User: The target is single-stranded DNA-binding protein.

Target sequence: MITLKGTVSHLKVLKLSNSPLVYFQLDNQHCLIAKHSLNFLADVENGMQVIVGGQFNSRNQFVAAKYAVLGKTRIMIDMENFQQSHSIS

Starting antibody Fv, numbered sequentially along each chain: VH: EVQLVQSGAEVKKPGESLKISCKGSGYDLTRSLAGWVRQMPGKGLEWMGDIFPARSPTTYSEKFKVQVTISADKSISTAYLQWSSLKASDTAMYYCARRLFSAFDDGYVGYEYWGQGTLVTVSS VL: DIVMTQTPLSLSVTPGQPASISCRSSQSLLDSDDDNLLHWYLQKPGQSPQLLIYKASNRASGVPDRFSGSGSGTDFTLKISRVEAEDVGVYYCSQDLETPYTFGQGTKVEIK

In silico complex, binder last:
Amino acid sequence: MITLKGTVSHLKVLKLSNSPLVYFQLDNQHCLIAKHSLNFLADVENGMQVIVGGQFNSRNQFVAAKYAVLGKTRIMIDMENFQQSHSIS
Amino acid sequence: EVQLVQSGAEVKKPGESLKISCKGSGYDLTRSLAGWVRQMPGKGLEWMGDIFPARSPTTYSEKFKVQVTISADKSISTAYLQWSSLKASDTAMYYCARRLFSAFDDGYVGYEYWGQGTLVTVSS
Amino acid sequence: DIVMTQTPLSLSVTPGQPASISCRSSQSLLDSDDDNLLHWYLQKPGQSPQLLIYKASNRASGVPDRFSGSGSGTDFTLKISRVEAEDVGVYYCSQDLETPYTFGQGTKVEIK
């Protein structure tokens, strides 16, 4: 298993399901994630730094099987998501 | 407690537009998919589509893909179902429902929470 | 599309007697983790659907233990060990393995 670290950009859901296929770039590397991808979508936004674990496919896309958001704990991510869902104007 | 509250019943004419809403509340809604389910009078349940409100991607049943638009406003935890031009055949009860997932698992428990339904009547 | 077929479509039961509803899918509902993505809902008269059983055999919160689910792959069963008046309504099986998600036709359960 290879690990990559970088800044997320161009985050896009290619197919929404109970296990979405998600595309993103990590710096200049094209990446896909399908495992744990509902949580990836909840935890990760463009501009965040992440570390991913996975393998390259035959098309030189990195297929992530796991991830971590750098500089944030799970509690911090959950609190930010809660605040977005309950914002009051 | 998780609650899903839908907008009220609608009586419309063919050709009119309509947007109905489903507002979620409760402290467990940060990880959810919102779905819409149609029930025609006296008939069974039909899945129309899902949205992930935080990013707004959608997936539709092909039957409904060009007939309705599913959207969301994540800042107020609300999902929407919209028609640009209603037909008499759109007369039905429309339910919103949510499937939740947690930070520790992807949550494959079906639609755990349901709104009260919005009756849409389309007649001349 | 995965077709969900329920039998019977209507069931009239003497109070206190058991009831059994079958659901068959046109393809296996096992996911890559060997979970069956098959769920059962009850819609009581005039009410929204409510989740009864998830992943074939797990009771949802607050569901009485007289309800049980079984089966795997393509053949599933919902059993009510002793039907009560509050159990009347339409029972639906549903799959969420592949989009479009689909429901069975429904089984109407009545007390005779």

Expert: All structures and binding effects here are model predictions, not experimental findings.

User: Good or bad for binding: phenylalanine in place of both heavy Tyr27 and heavy Leu33? The tyrosine grazes target His86, and the leucine rests against target Leu16 and Leu38.

Expert: Bad, by a large predicted margin. The variant has no reliable pose. A ring may crowd the space that leucine fills, but the two edits cannot be separated here. The starting design remains the running best.

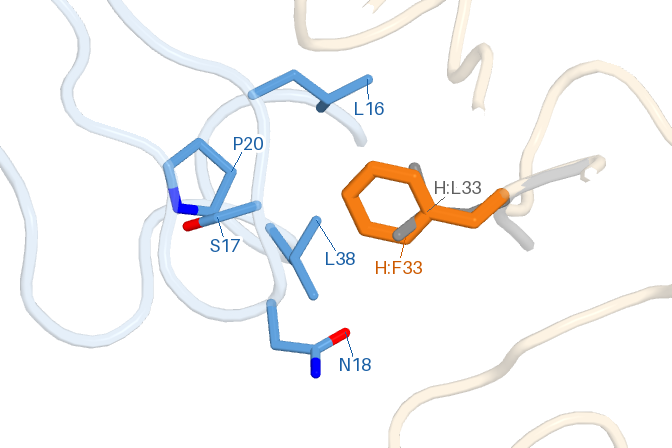
Phenylalanine (orange) in place of heavy Leu33 (gray), overlaid on the earlier pose near target Leu16, Asn18 and Leu38 (blue). Throughout, dashed lines are the polar contacts of just the one model drawn; the description keeps to bonds found in a majority of the models.

User: Heavy Arg31 forms salt bridges with target Asp43 and Asp78, hydrogen-bonds to Asn39, touches Ala42 and lies near the like-charged Arg74. Determine whether binding rises with lysine in its place.

Expert: No, predicted binding falls, so arginine stays. No dependable pose emerges. Since lysine keeps the charge, arginine's reach and broad hydrogen-bonding tip probably matter.

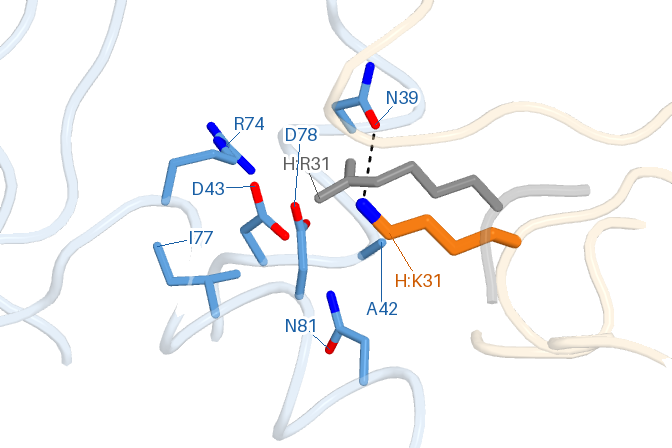
Lysine in place of heavy Arg31, near target Asn39, Asp43 and Asp78.

User: Heavy Ala54, in CDR-H2, has no consistent target contact. Would you expect phenylalanine in its place to help the binder engage?

Expert: Yes, it is predicted to help. The ring reaches target Ala42, probably burying surface that alanine is too short to cover, although heavy Leu33 loses touch with target Leu16. This variant becomes the running best.

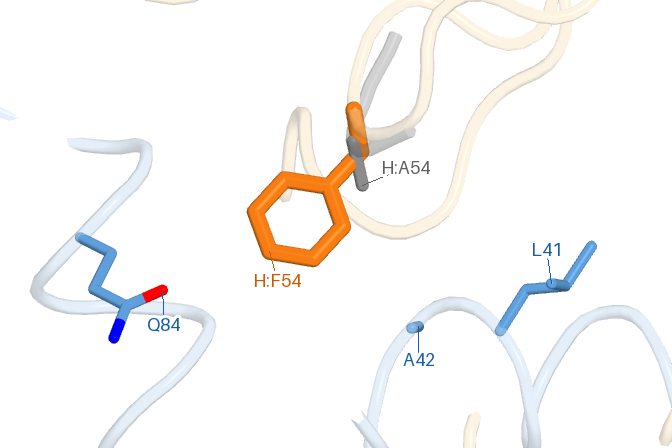
Phenylalanine in place of heavy Ala54, near target Leu41, Ala42 and Gln84.

User: Heavy Tyr108, in CDR-H3, lies against target Asn18. Does serine in its place compromise binding relative to the running best?

Expert: No, it's a predicted improvement, and it carries forward. Serine still touches target Asn18, while heavy Phe54 gains contact with target Asn81, Gln84 and Ser85. Removing bulk may let the binder settle closer to that helix.

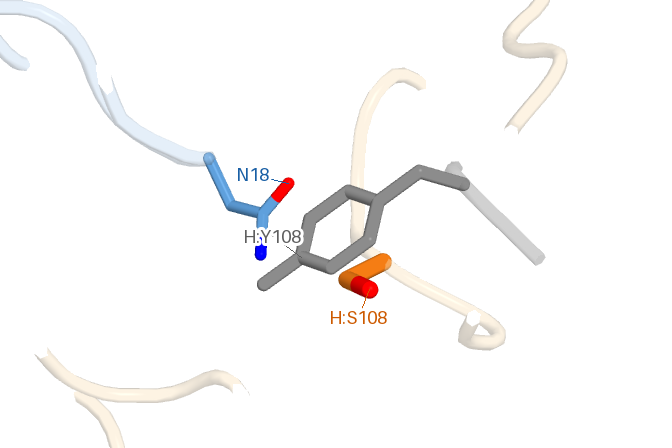
Serine in place of heavy Tyr108, beside target Asn18.

User: Good or bad for binding: tyrosine in place of heavy Arg31, the partner of target Asn39, Asp43 and Asp78?

Expert: Very bad, the prediction says, and the edit is dropped. No pose can be trusted, but a neutral ring cannot replace salt bridges and may fit poorly between the target's helices.

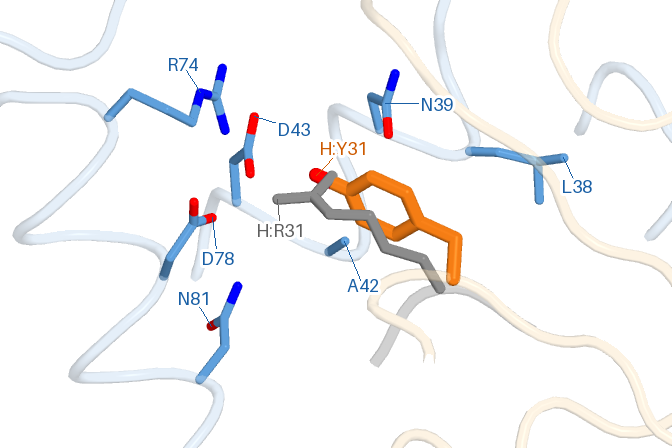
Tyrosine in place of heavy Arg31, overlaid on the earlier pose near target Asn39, Asp43 and Asp78.

User: Determine whether binding rises with glutamine in place of that same salt-bridging heavy Arg31.

Expert: No, computed binding falls steeply. Glutamine keeps the hydrogen bond to target Asn39 but loses both salt bridges and the Ala42 contact. Heavy Ala103 also loses its backbone bond to target Asn39. Polarity alone seems insufficient, and arginine stays.

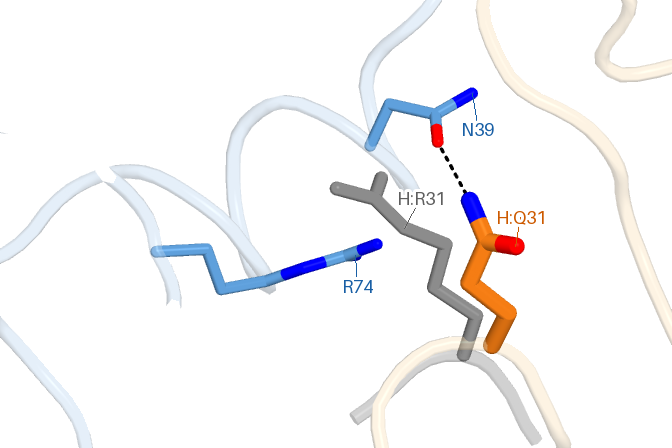
Glutamine in place of heavy Arg31, near target Asn39 and Arg74.

User: Heavy Pro57 sits against target Val13. Would you expect methionine in its place to help engagement?

Expert: No, modelled engagement seems unaffected. Methionine touches target Leu41 as well as Val13, but other contacts shift, including the loss of a salt bridge between heavy Arg55 and target Glu45. Gains and losses may cancel, and proline is retained.

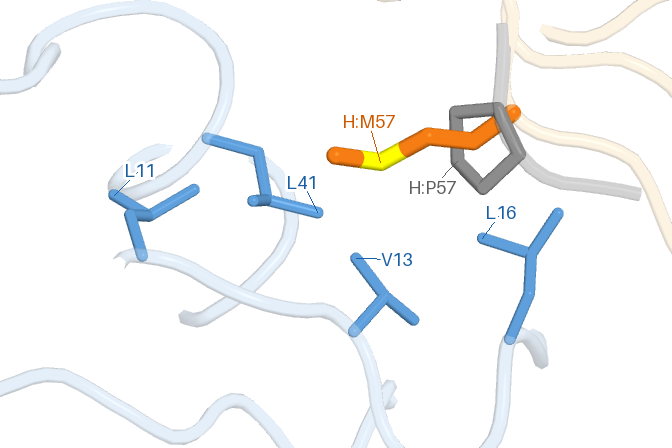
Methionine in place of heavy Pro57, near target Val13 and Leu41.

User: Heavy Phe101 rests on target Leu38 and Asn39, while light Thr99 brushes target Lys15, Leu16 and Ser17. Does histidine in place of Phe101, together with tryptophan in place of Thr99, compromise binding?

Expert: Yes, it severely compromises predicted binding, and neither edit is kept. There is no credible pose. Histidine could weaken hydrophobic packing or tryptophan could crowd the target, but neither can be singled out.

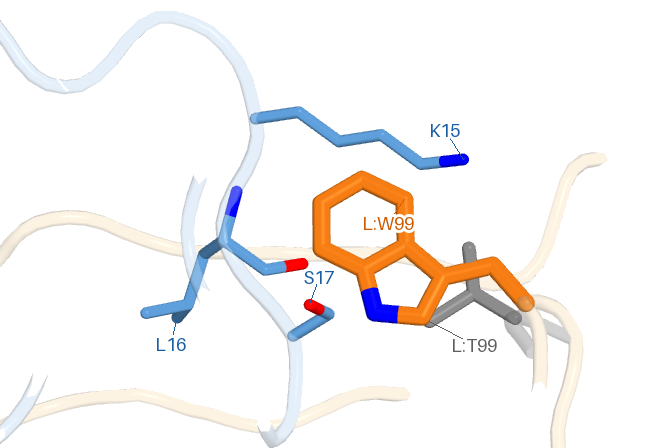
Tryptophan in place of light Thr99, overlaid on the earlier pose near target Lys15, Leu16 and Ser17.

User: Good or bad for binding: just tyrosine in place of heavy Phe101, over target Leu38 and Asn39?

Expert: Bad, as modelled, so phenylalanine stays. Tyrosine keeps the target Leu38 contact but leaves Asn39 and bonds to the backbone of Asn18. Meanwhile, hydrogen bonds from heavy Arg99 to target Asn18 and from heavy Ala103 to target Asn39 disappear. The added hydroxyl may disturb an existing polar network.

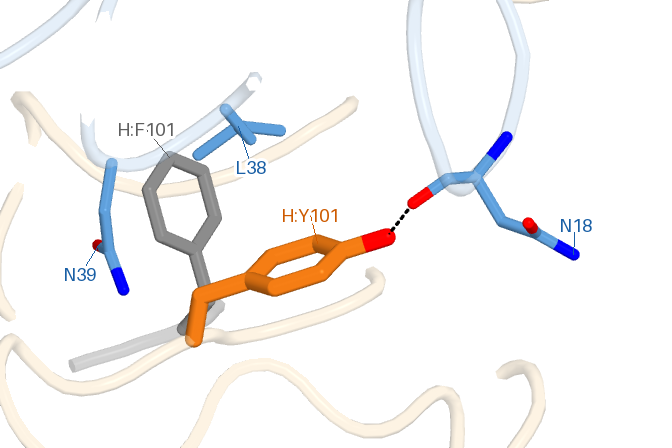
Tyrosine in place of heavy Phe101, near target Asn18, Leu38 and Asn39.

User: Determine whether binding rises with aspartate in place of heavy Leu33, which contacts target Leu16 and Leu38.

Expert: No, it is predicted to fall sharply, and the edit is discarded. The pose is uncertain, but burying a charge against two leucines would probably cost aspartate its surrounding water without offering it a partner.

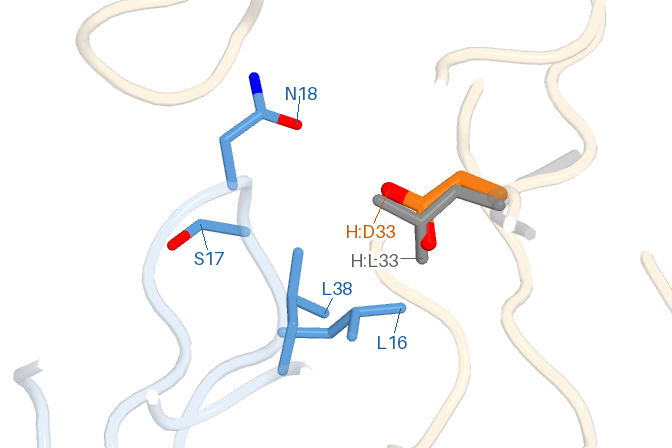
Aspartate in place of heavy Leu33, overlaid on the earlier pose near target Leu16 and Leu38.

User: Heavy Phe54 touches target Ala42, Asn81, Gln84 and Ser85. Heavy Ala103 touches target Arg74 and bonds through its backbone to Asn39. Would you expect tyrosine in place of Phe54, plus glutamine in place of Ala103, to help?

Expert: Yes, the pair is expected to help, and it gives the new running best. Tyrosine keeps only the target Ala42 contact and adds a hydrogen bond to Glu45. Glutamine retains the backbone bond but leaves target Arg74. Heavy Asp106 also gains a bond to the backbone of target Leu38. This variant alone cannot show which edit is responsible.

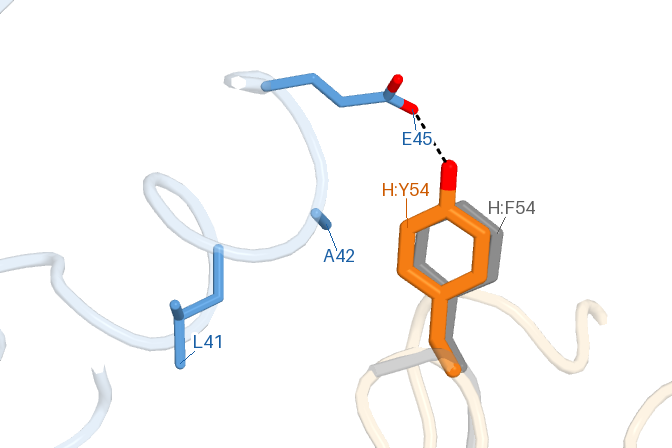
Tyrosine in place of heavy Phe54, near target Leu41, Ala42 and Glu45.

User: Heavy Tyr54 now meets target Ala42 and Glu45. Does phenylalanine in its place compromise binding relative to the running best?

Expert: No, it roughly matches it in the predictions. The target Ala42 contact survives and the Glu45 bond goes. The hydroxyl thus seems dispensable, which points to heavy Gln103 as the likelier source of the preceding gain. The running best keeps tyrosine.

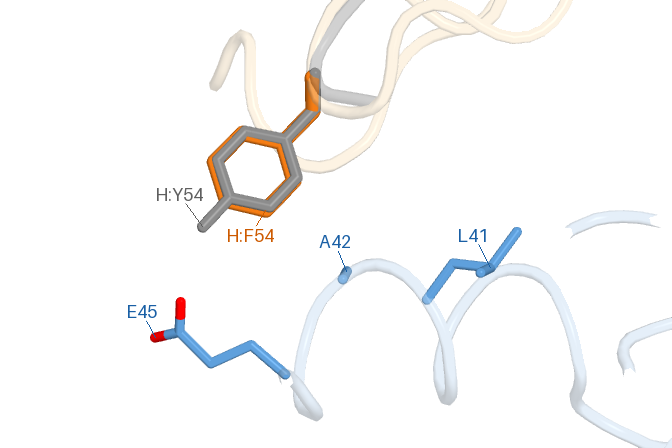
Phenylalanine in place of heavy Tyr54, near target Leu41, Ala42 and Glu45.

User: Good or bad for binding: phenylalanine in place of heavy Arg99, which touches and hydrogen-bonds to target Asn18?

Expert: Bad, according to the prediction. The ring lies against target Asn18 and Leu38 but cannot supply the hydrogen bond. Extra packing apparently fails to replace a polar partner for the asparagine, so arginine remains.

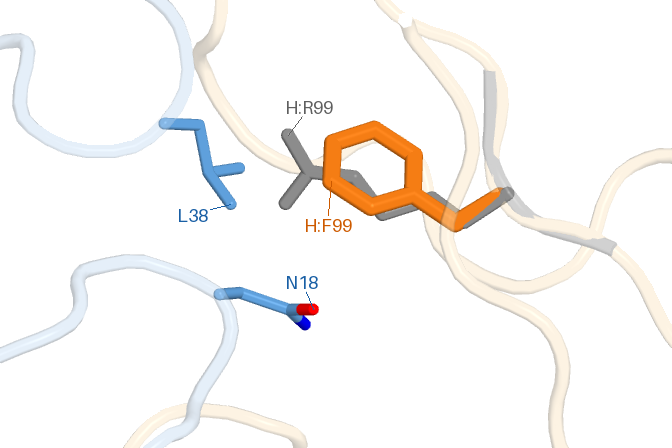
Phenylalanine in place of heavy Arg99, near target Asn18 and Leu38.

User: Determine whether binding rises with valine in place of heavy Gln103, whose backbone bonds to target Asn39.

Expert: No, modelled binding falls, and glutamine stays. Valine touches target Arg74 and Asp78, but the backbone bond is lost and heavy Asp106 lets go of target Leu38. A side chain that branches so near the backbone may reshape CDR-H3.

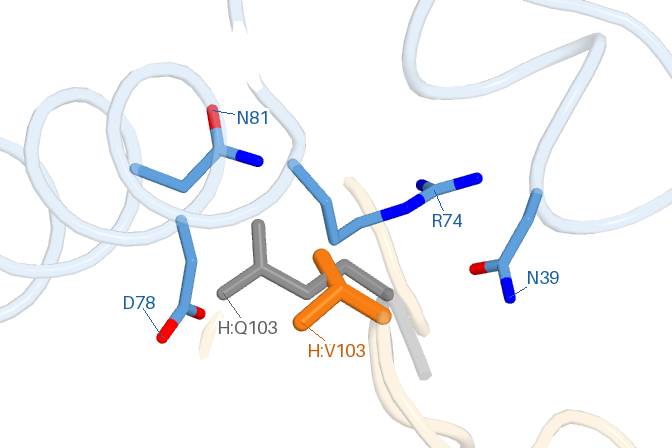
Valine in place of heavy Gln103, near target Asn39, Arg74 and Asp78.

User: In the running best, heavy Arg31 contacts target Asn39 and Ala42 and pairs with Asp43. Would you expect lysine in its place to help in this setting?

Expert: No, it is predicted to hinder engagement greatly. Lysine keeps the target Asn39 and Ala42 contacts but pairs with Asp78 instead of Asp43, close to the positive Arg74. Heavy Gln103 and Asp106 also lose bonds to target Asn39 and Leu38, respectively. The exact placement of the charge seems to matter, and arginine is kept.

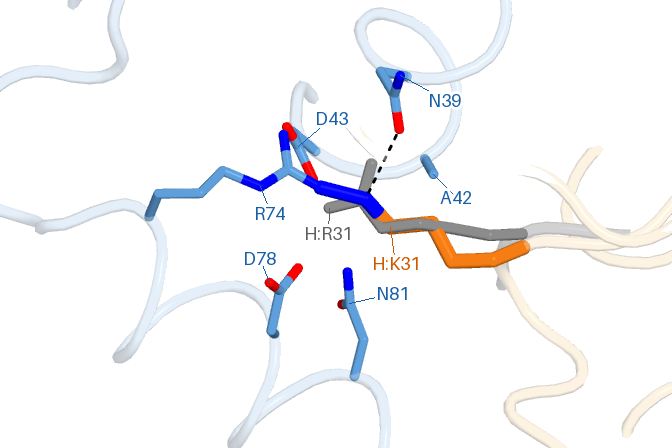
Lysine in place of heavy Arg31, near target Asp43, Arg74 and Asp78.

User: Heavy Tyr27 makes no lasting target contact in the running best. Does phenylalanine in its place compromise binding?

Expert: Yes, computed binding suffers greatly, so tyrosine stays. Phenylalanine makes no stable contact either, leaving no direct explanation. Elsewhere, heavy Gln103 and Asp106 lose bonds to target Asn39, and heavy Tyr54 loses its bond to target Glu45. The hydroxyl may support the binder's own loop structure. This edit could also account for the earlier loss when it accompanies phenylalanine at heavy position 33.

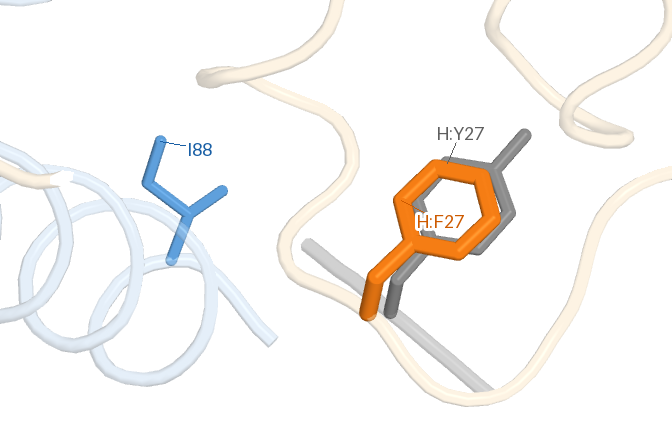
Phenylalanine in place of heavy Tyr27, shown with target Ile88.

User: Heavy Arg55 leans on target Leu41 and bonds to the backbones of Leu41 and Val44. Good or bad for binding: lysine in its place?

Expert: Good, by prediction, and this becomes the running best. Lysine keeps both backbone bonds and forms a salt bridge with target Glu45, while heavy Leu33 regains target Leu16. Its compact charged tip probably suits the end of this target helix, where backbone carbonyls and a glutamate lie close together.

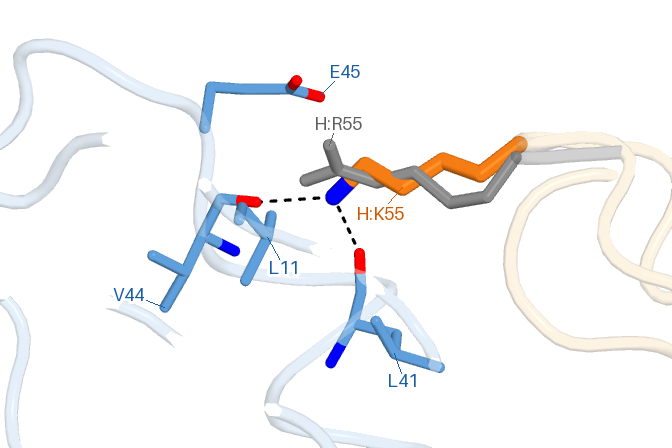
Lysine in place of heavy Arg55, near target Leu41, Val44 and Glu45.

User: Light Tyr101, in CDR-L3, hydrogen-bonds to both the backbone and side chain of target Asn18. Determine whether binding rises with aspartate in its place.

Expert: No, predicted binding drops a long way, and the edit is not kept. Aspartate holds no consistent contact with the target, probably because it is too short to span the gap that tyrosine crosses.

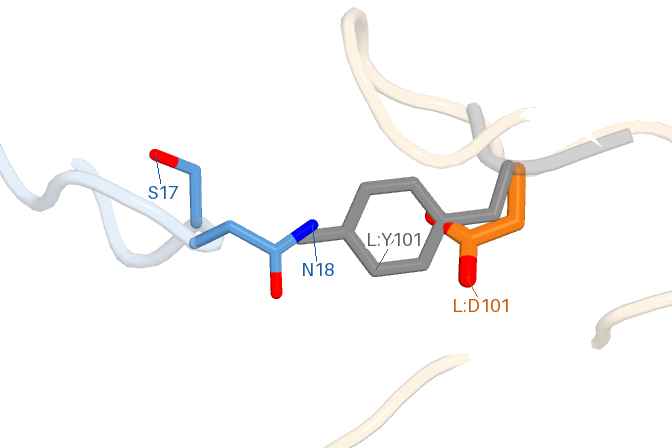
Aspartate in place of light Tyr101, near target Ser17 and Asn18.

User: Which design is best overall?

Expert: It has tyrosine in place of Ala54, lysine in place of Arg55, glutamine in place of Ala103 and serine in place of Tyr108, all in the heavy chain. It is predicted to bind far better than the start, with a confidently modelled interface.

Its sequence is: VH: EVQLVQSGAEVKKPGESLKISCKGSGYDLTRSLAGWVRQMPGKGLEWMGDIFPYKSPTTYSEKFKVQVTISADKSISTAYLQWSSLKASDTAMYYCARRLFSQFDDGSVGYEYWGQGTLVTVSS VL: DIVMTQTPLSLSVTPGQPASISCRSSQSLLDSDDDNLLHWYLQKPGQSPQLLIYKASNRASGVPDRFSGSGSGTDFTLKISRVEAEDVGVYYCSQDLETPYTFGQGTKVEIK

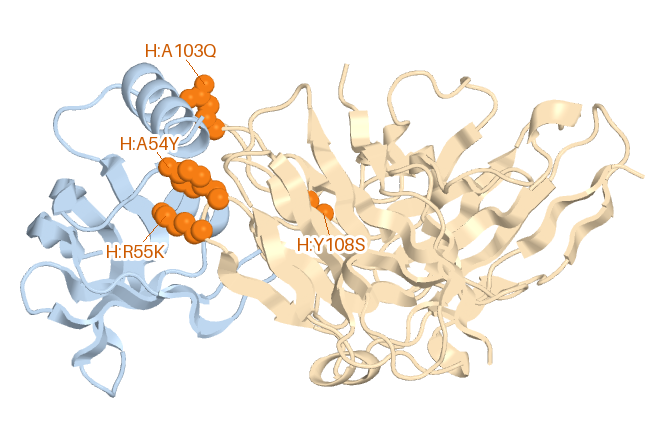
The whole final complex, with the target pale blue, the binder pale orange and side chains that differ from the start as orange spheres.

User: What does this target want from a binder?

Expert: The predictions favor a hydrophobic patch surrounded by well-placed polar groups. Heavy Leu33, Phe52 and Phe101 cover target Leu16, Leu38 and Leu41. Heavy Arg31 pairs with target Asp43 and Asp78, and joins the backbones of heavy Ser102 and Gln103 in holding target Asn39. Target Asn18 takes hydrogen bonds from the long side chains of heavy Arg99 and light Tyr101.

In the heavy chain, they also favor phenylalanine or tyrosine at 54, lysine at 55, glutamine at 103 and the small serine at 108, while 57 accepts proline or methionine.

They argue against lysine, glutamine or tyrosine at heavy 31, aspartate at heavy 33 or light 101, phenylalanine at heavy 99, an added hydroxyl at heavy 101 and valine at heavy 103. They also favor leaving heavy Tyr27 intact, even though it hardly meets the target.